The starting design was a minibinder of 87 residues, modelled against a DUF4325 domain-containing protein from Clostridium.

Target sequence: MKIEKINVLCKYSINIEKNKFIIKGDGLFSKEDAEDYIKIFQNAIKTTDVKDLILIIDNGQFRMSFPDTKSFYENVCNAYINAEFKEKYIIMPENDIAKIQIRKNADRIFDYIKVISDINVIE

Starting binder sequence: GLTPEEQKNALTEEVATIAASISDIPAVENDAETVVEQIQEGASEELVDKLLEEIVEEVAAPEKKGQIPPVLEKLKALARKIIKQNQ

The two are predicted to dock like this:
């Protein structure tokens, strides 16, 4: 499976390779981009048997700054935590503001999802 | 002095004005709010400067990057005022 969306200031993809379910958000997400993404992610996990897959959230180039960003982080955090993957990993964004926003608004994610430096750490 | 909410509004409004002048990119208001929250939690001037640089450098259109230094000086001056009010 491969889903790819390219918008004005961002792109995102969902790609299943071997036993990995890889999501990548790149660039600056509007509120509409973010809402569209969570809807597509939820549909993908409903239509895919994910229990034997490893979730990898690649946020390396990810940004989000619309007014309701806190609420969106909470919603995405819940979606990732509740999805029944075998294992879950996150690559933190390189941008310091995005790191701070994730840690402030989605802190609970780190109780359930392990931080990794890049996808190659996982075999 | 400014209340905590007025601090957030002041930096957010200045960042929005600057983004409109140097950028075709829509709003970065939540980034400005994040910077003020870091100030309120005791962040150093060095971290605050770095965060402001990241906001401006990311949103600036390539042909307007020469406008970054004066824009950053305005933002840093406002941030220094906010830092002083939280000491």
């Amino acid at each position: 499976m491969k889903i790819e969306k390219i918008n004005v200031l961002c792109k995102y993809s969902i790609n299943i390779e071997k036993n990995k379910f890889i999501i990548k958000g790149d660039g600056l997400f509007s509120k509409e981009d973010a809402e569209d993404y969570i809807k597509i992610f939820q549909n993908a996990i409903k239509t895919t048997d994910v229990k034997d897959l490893i979730l990898i959230i690649d946020n390396g180039q990810f940004r989000m700054s619309f007014p309701d960003t806190k609420s969106f982080y909470e919603n995405v955090c819940n979606a990732y935590i509740n999805a029944e993957f075998k294992e879950k990993y996150i690559i933190m964004p390189e941008n310091d503001i995005a790191k701070i926003q994730i840690r402030k608004n989605a802190d609970r994610i780190f109780d359930y999802i392990k931080v990794i430096s890049d996808i190659n750490v996982i075999e | 002095g400014l209340t905590p909410e007025e601090q957030k509004n002041a930096l957010t409004e200045e960042v929005a004005t600057i983004a409109a002048s140097i950028s075709d990119i829509p709003a970065v208001e939540n980034d400005a709010e994040t910077v003020v929250e870091q100030i309120q939690e005791g962040a150093s001037e060095e971290l605050v400067d770095k965060l402001l640089e990241e906001i401006v450098e990311e949103v600036a259109a390539p042909e307007k990057k020469g406008q970054i230094p004066p824009v950053l000086e305005k933002l840093k001056a406002l941030a220094r005022k906010i830092i002083k009010q939280n000491q």

The binder rested on its second and third helices. Its T34, Q38, L51 and I55 covered a hydrophobic patch formed by I97 and I100 on a target helix, while its N30 and D31 hydrogen-bonded to S65 in a target loop. Salt bridges surrounded this patch, joining the binder's D31 and E58 to the target's R63, E37 and E41 to K104, and K50 to D96. All structures and outcomes here were computed from a model and, though plausible, were not checked by experiment.

The first variant, E54→Q in the third helix, raised computed binding. The glutamate had hydrogen-bonded to the target's N95 and the backbone of D96, but held a negative charge close to that aspartate. Glutamine gave up the bond to N95, kept the backbone bond and added one to the D96 side chain. Replacing repulsion with a hydrogen-bond donor of the same size probably explained the gain. This variant became the reference, the best design so far and the basis for further mutations.

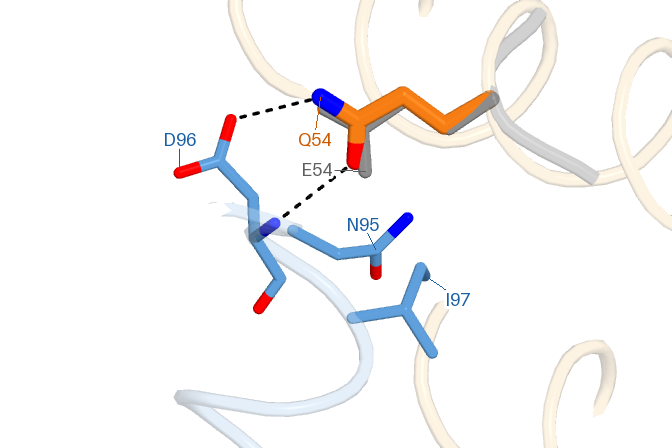
E54→Q beside the target's N95, D96 and I97, with the old side chain in gray, the new one in orange and target residues in blue. Here and below, any dashes link polar atoms that lie close in one sampled model; the text goes by what most predictions agree on, which may be fewer bonds.

With I55→K, also in the third helix, predicted affinity was far lower. Isoleucine had packed against the target's I97, and with lysine the model could no longer place the binder reliably. A charge was probably ill suited to this nonpolar contact, especially near the target's positive R63.

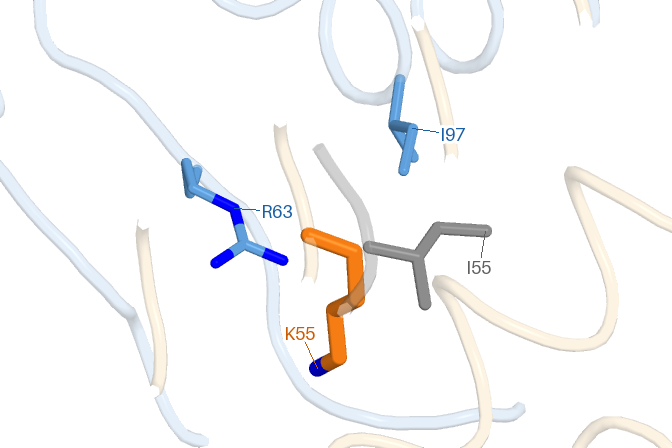
I55→K with the target's R63 and I97.

P26→S/Q54→R came out far behind in the prediction, with no dependable bound structure. The proline, in the second helix, had only grazed the target's S65 to P67, whereas the glutamine had bonded to D96. Arginine might have been expected to pair with that aspartate, but its effect could not be separated from the loss of a rigid proline.

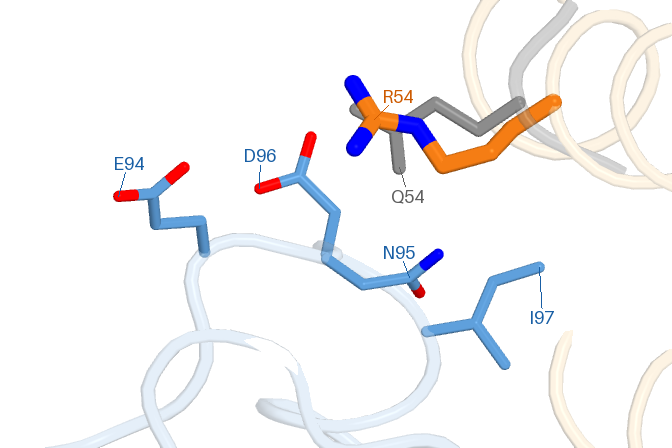
Q54→R near the target's E94, N95, D96 and I97.

E58→F, in the third helix, left computed binding about level. The salt bridge to the target's R63 gave way to aromatic packing against R63 and L28, while several packing contacts of the binder's second helix lapsed. Gains and losses apparently cancelled, and the mutation was not adopted at this stage.

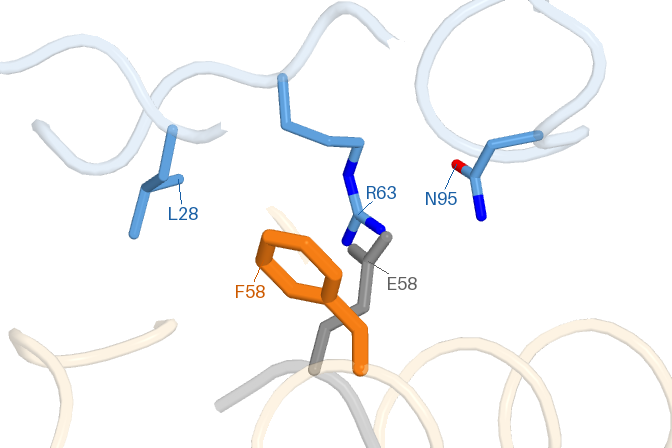
E58→F with the target's L28, R63 and N95.

Q54→M scored far below the reference in the model, and the binder's position became uncertain. Methionine is about as long as glutamine but lacks its amide, so the result suggested that hydrogen bonding around the target's D96 mattered more than filling the space.

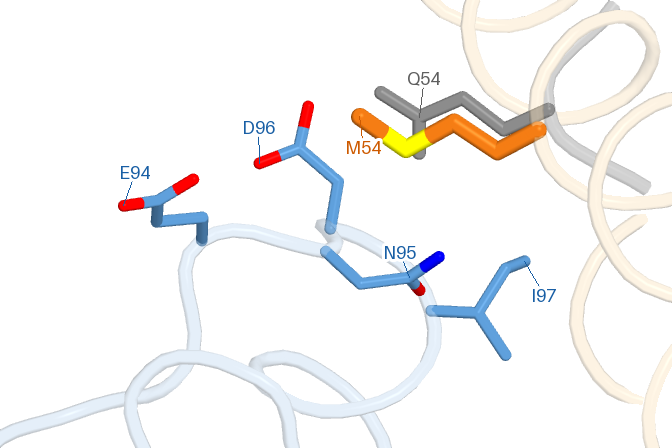
Q54→M alongside the target's E94, N95, D96 and I97.

Computed binding fell steeply with Q38→H/Q54→F, which also yielded no trustworthy complex. Q38, in the second helix, had packed on the target's I100. Phenylalanine, like methionine, could not reproduce the hydrogen bonds of Q54, though the histidine may have contributed too.

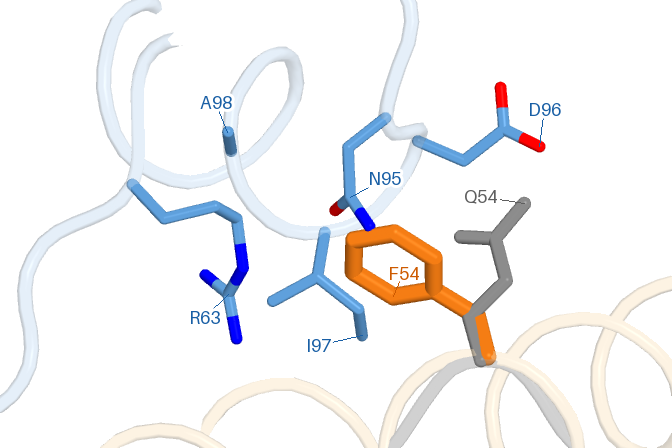
Q54→F, laid onto the reference pose, near the target's R63, N95, D96 and I97.

For P26→A/L51→I, predicted affinity was much lower, and the model settled on no clear arrangement. L51, in the third helix, had lain against the target's D96, I97 and I100. Isoleucine branches closer to the backbone and may have fitted that surface poorly, but the simultaneous loss of proline left the cause open.

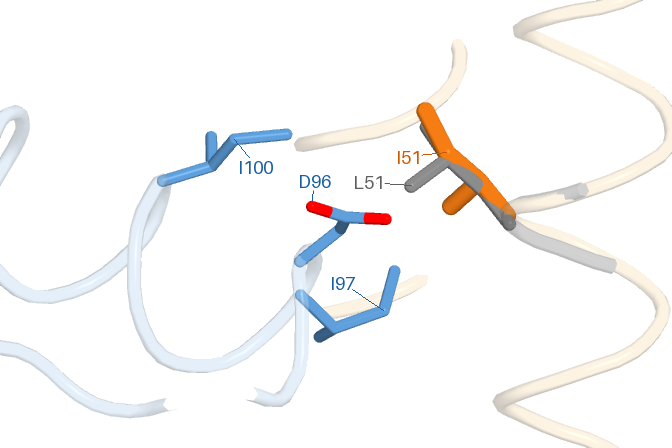
L51→I, laid onto the reference pose, with the target's D96, I97 and I100.

E58→F/V59→Y came out ahead in the prediction. F58 again exchanged a salt bridge for packing on the target's L28 and R63. The neighbouring valine had made no lasting target contact, and tyrosine just reached those same residues. Because E58→F alone had been neutral, the tyrosine appeared to make the difference, at least beside F58, although its light contact was only a partial explanation. Both mutations entered the reference.

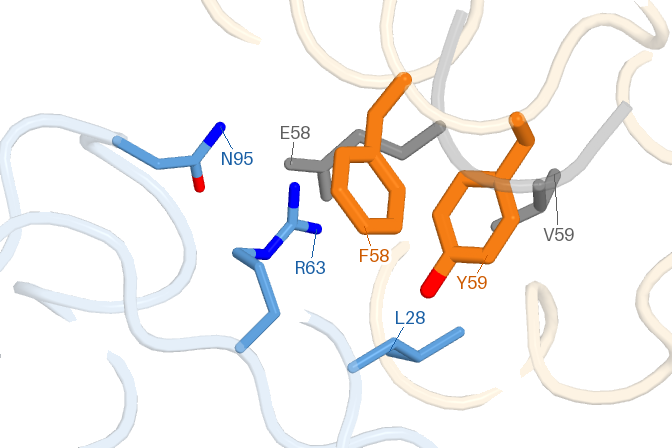
E58→F/V59→Y with the target's L28, R63 and N95.

Computed binding went up with D24→L, in the second helix. The aspartate had no persistent partner on the target, whereas leucine brushed its L9, L28 and F66. The binder's P26 and N30 also gained packing against the target's P67. A nonpolar side chain plausibly suited this hydrophobic edge and helped the helix settle against the loop. The mutation was carried forward.

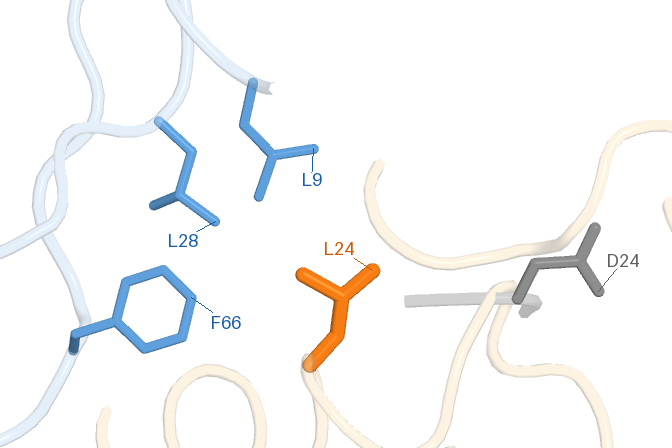
D24→L by the target's L9, L28 and F66, with the old binder laid onto the new pose.

D31→S, further along that helix, came out far behind the new reference in the prediction. The aspartate had formed a salt bridge with the target's R63, hydrogen-bonded to S65 and Q101, and packed on I97. Serine, shorter and uncharged, kept only faint contact with M64, I97 and Q101, and the loss of the polar network was the likely cause.

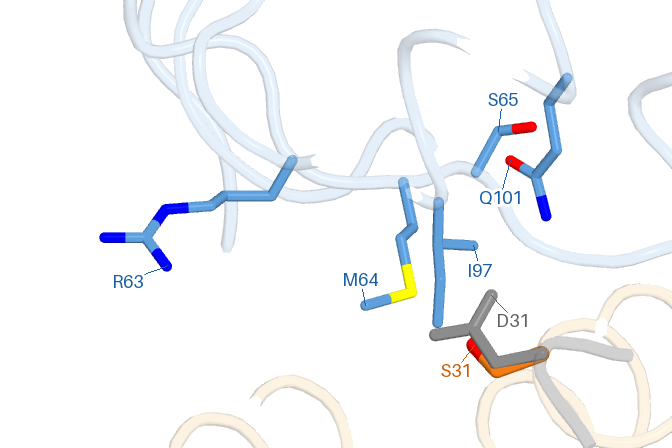
D31→S among the target's R63, M64, S65, I97 and Q101.

Predicted affinity was also far lower with D31→Q. Glutamine still packed on the target's I97 but made neither the salt bridge nor the hydrogen bonds. With both a shorter and a longer neutral side chain falling short, the site seemed to depend on the charge and reach of aspartate.

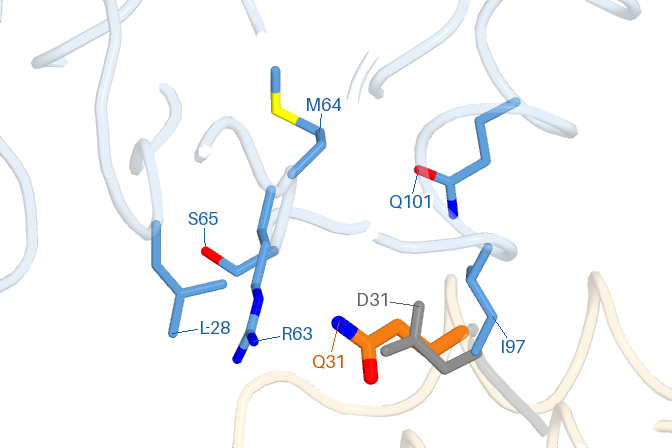
D31→Q with the target's R63, S65, I97 and Q101.

A19→V/L78→I lowered computed binding. Neither position, one in a loop and the other in the fourth helix, had regular contact with the target before or after. Elsewhere, the binder's D31 lost its bond to the target's S65 and packing on P67 disappeared, while new contacts formed with M64, I97 and Q101. The effect was presumably indirect and could not be assigned to either mutation.

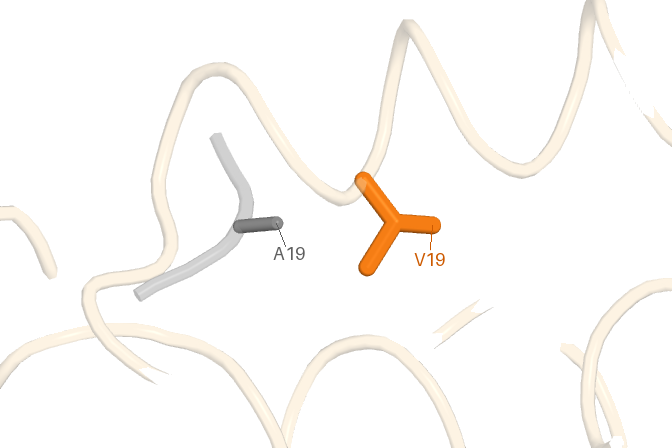
A19→V, with the old binder laid onto the new pose and no target residue close enough to draw.

In the model, I55→N scored far below the reference. Asparagine scarcely reached the target's I97, against which isoleucine had packed, and new contacts from the binder's Y59 to the target's L28 and R63 did not compensate. Together with the lysine result, this pointed to a need for a hydrophobic side chain at position 55.

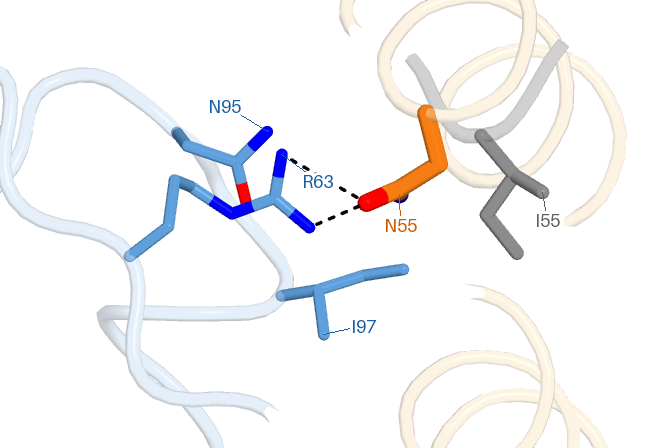
I55→N near the target's R63, N95 and I97.

Q38→W sent computed binding sharply down and left the binding mode unresolved. Glutamine had rested on the target's I100. Tryptophan offered more nonpolar surface, but its large, rigid ring may not have fitted where a flexible chain had.

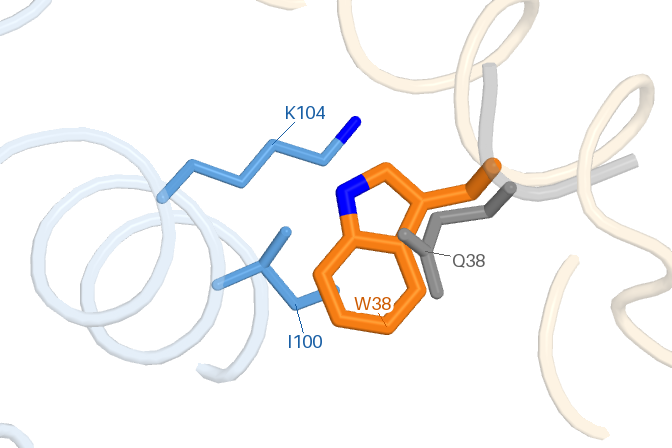
Q38→W, laid onto the reference pose, beside the target's I100 and K104.

D31→F/F58→Y came out far behind in the prediction, without a credible bound structure. Phenylalanine removed the carboxylate that had engaged the target's R63, S65 and Q101, while tyrosine added a hydroxyl to the ring that had packed on L28 and R63. Earlier results made the loss of D31 a plausible cause, but F58→Y was not tested alone.

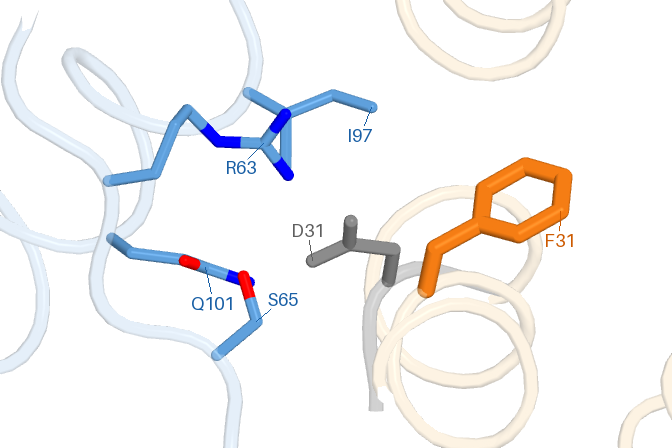
D31→F, laid onto the reference pose, with the target's R63, S65, I97 and Q101.

With L24→F, predicted affinity was much lower. Leucine's light contact with the target's L9, L28 and F66 vanished, as did the binder's P26 packing on P67 and its D31 bond to S65. The larger ring may have shifted the second helix, although the direct contacts alone did not account for so large a drop.

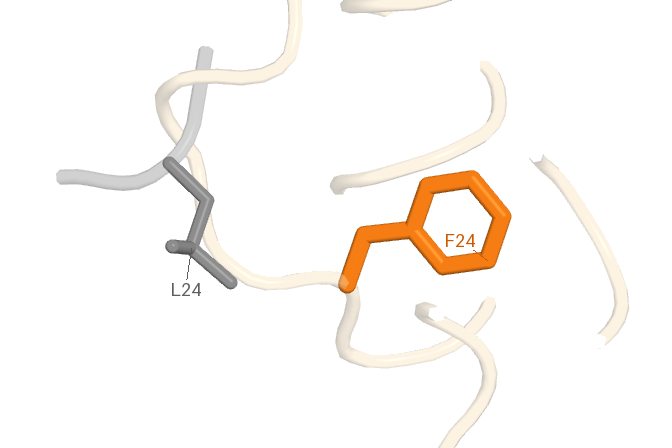
L24→F, with the old binder laid onto the new pose and no target residue within drawing range.

The best design overall carried D24→L/E54→Q/E58→F/V59→Y. Its predicted affinity was far higher than that of the starting design, and its interface was modelled with confidence.

Final binder sequence: GLTPEEQKNALTEEVATIAASISLIPAVENDAETVVEQIQEGASEELVDKLLEQIVEFYAAPEKKGQIPPVLEKLKALARKIIKQNQ

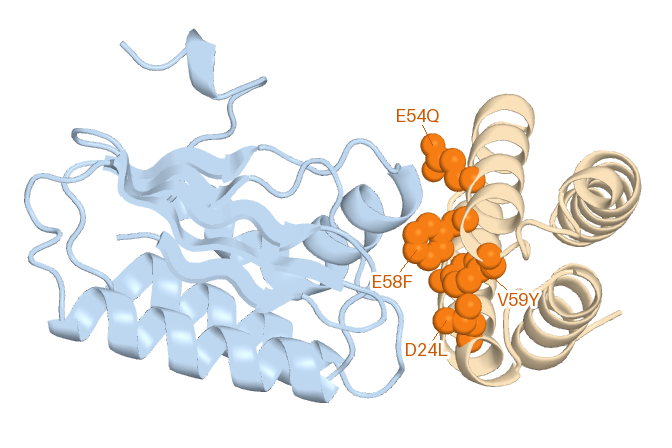
The final complex, with the target in pale blue, the binder in pale orange and side chains that differ from the start as orange spheres.

The predictions favored a binder with a hydrophobic centre and closely matched polar groups around it. I55 and L51 covered the target's I97 and I100, joined by T34 and Q38. Aspartate was preferred at binder position 31, facing the target's R63, S65 and Q101, and a neutral amide at 54, facing D96. At the edge near the target's L28, the model favored leucine at 24 and the aromatic pair F58 and Y59. The salt bridges from the binder's E37 and E41 to K104, and from K50 to D96, persisted but were never tested by mutation. The predictions argued against polar or charged residues at 55, replacement of D31, an acidic or nonpolar side chain at 54, and bulky rings at 24 or 38.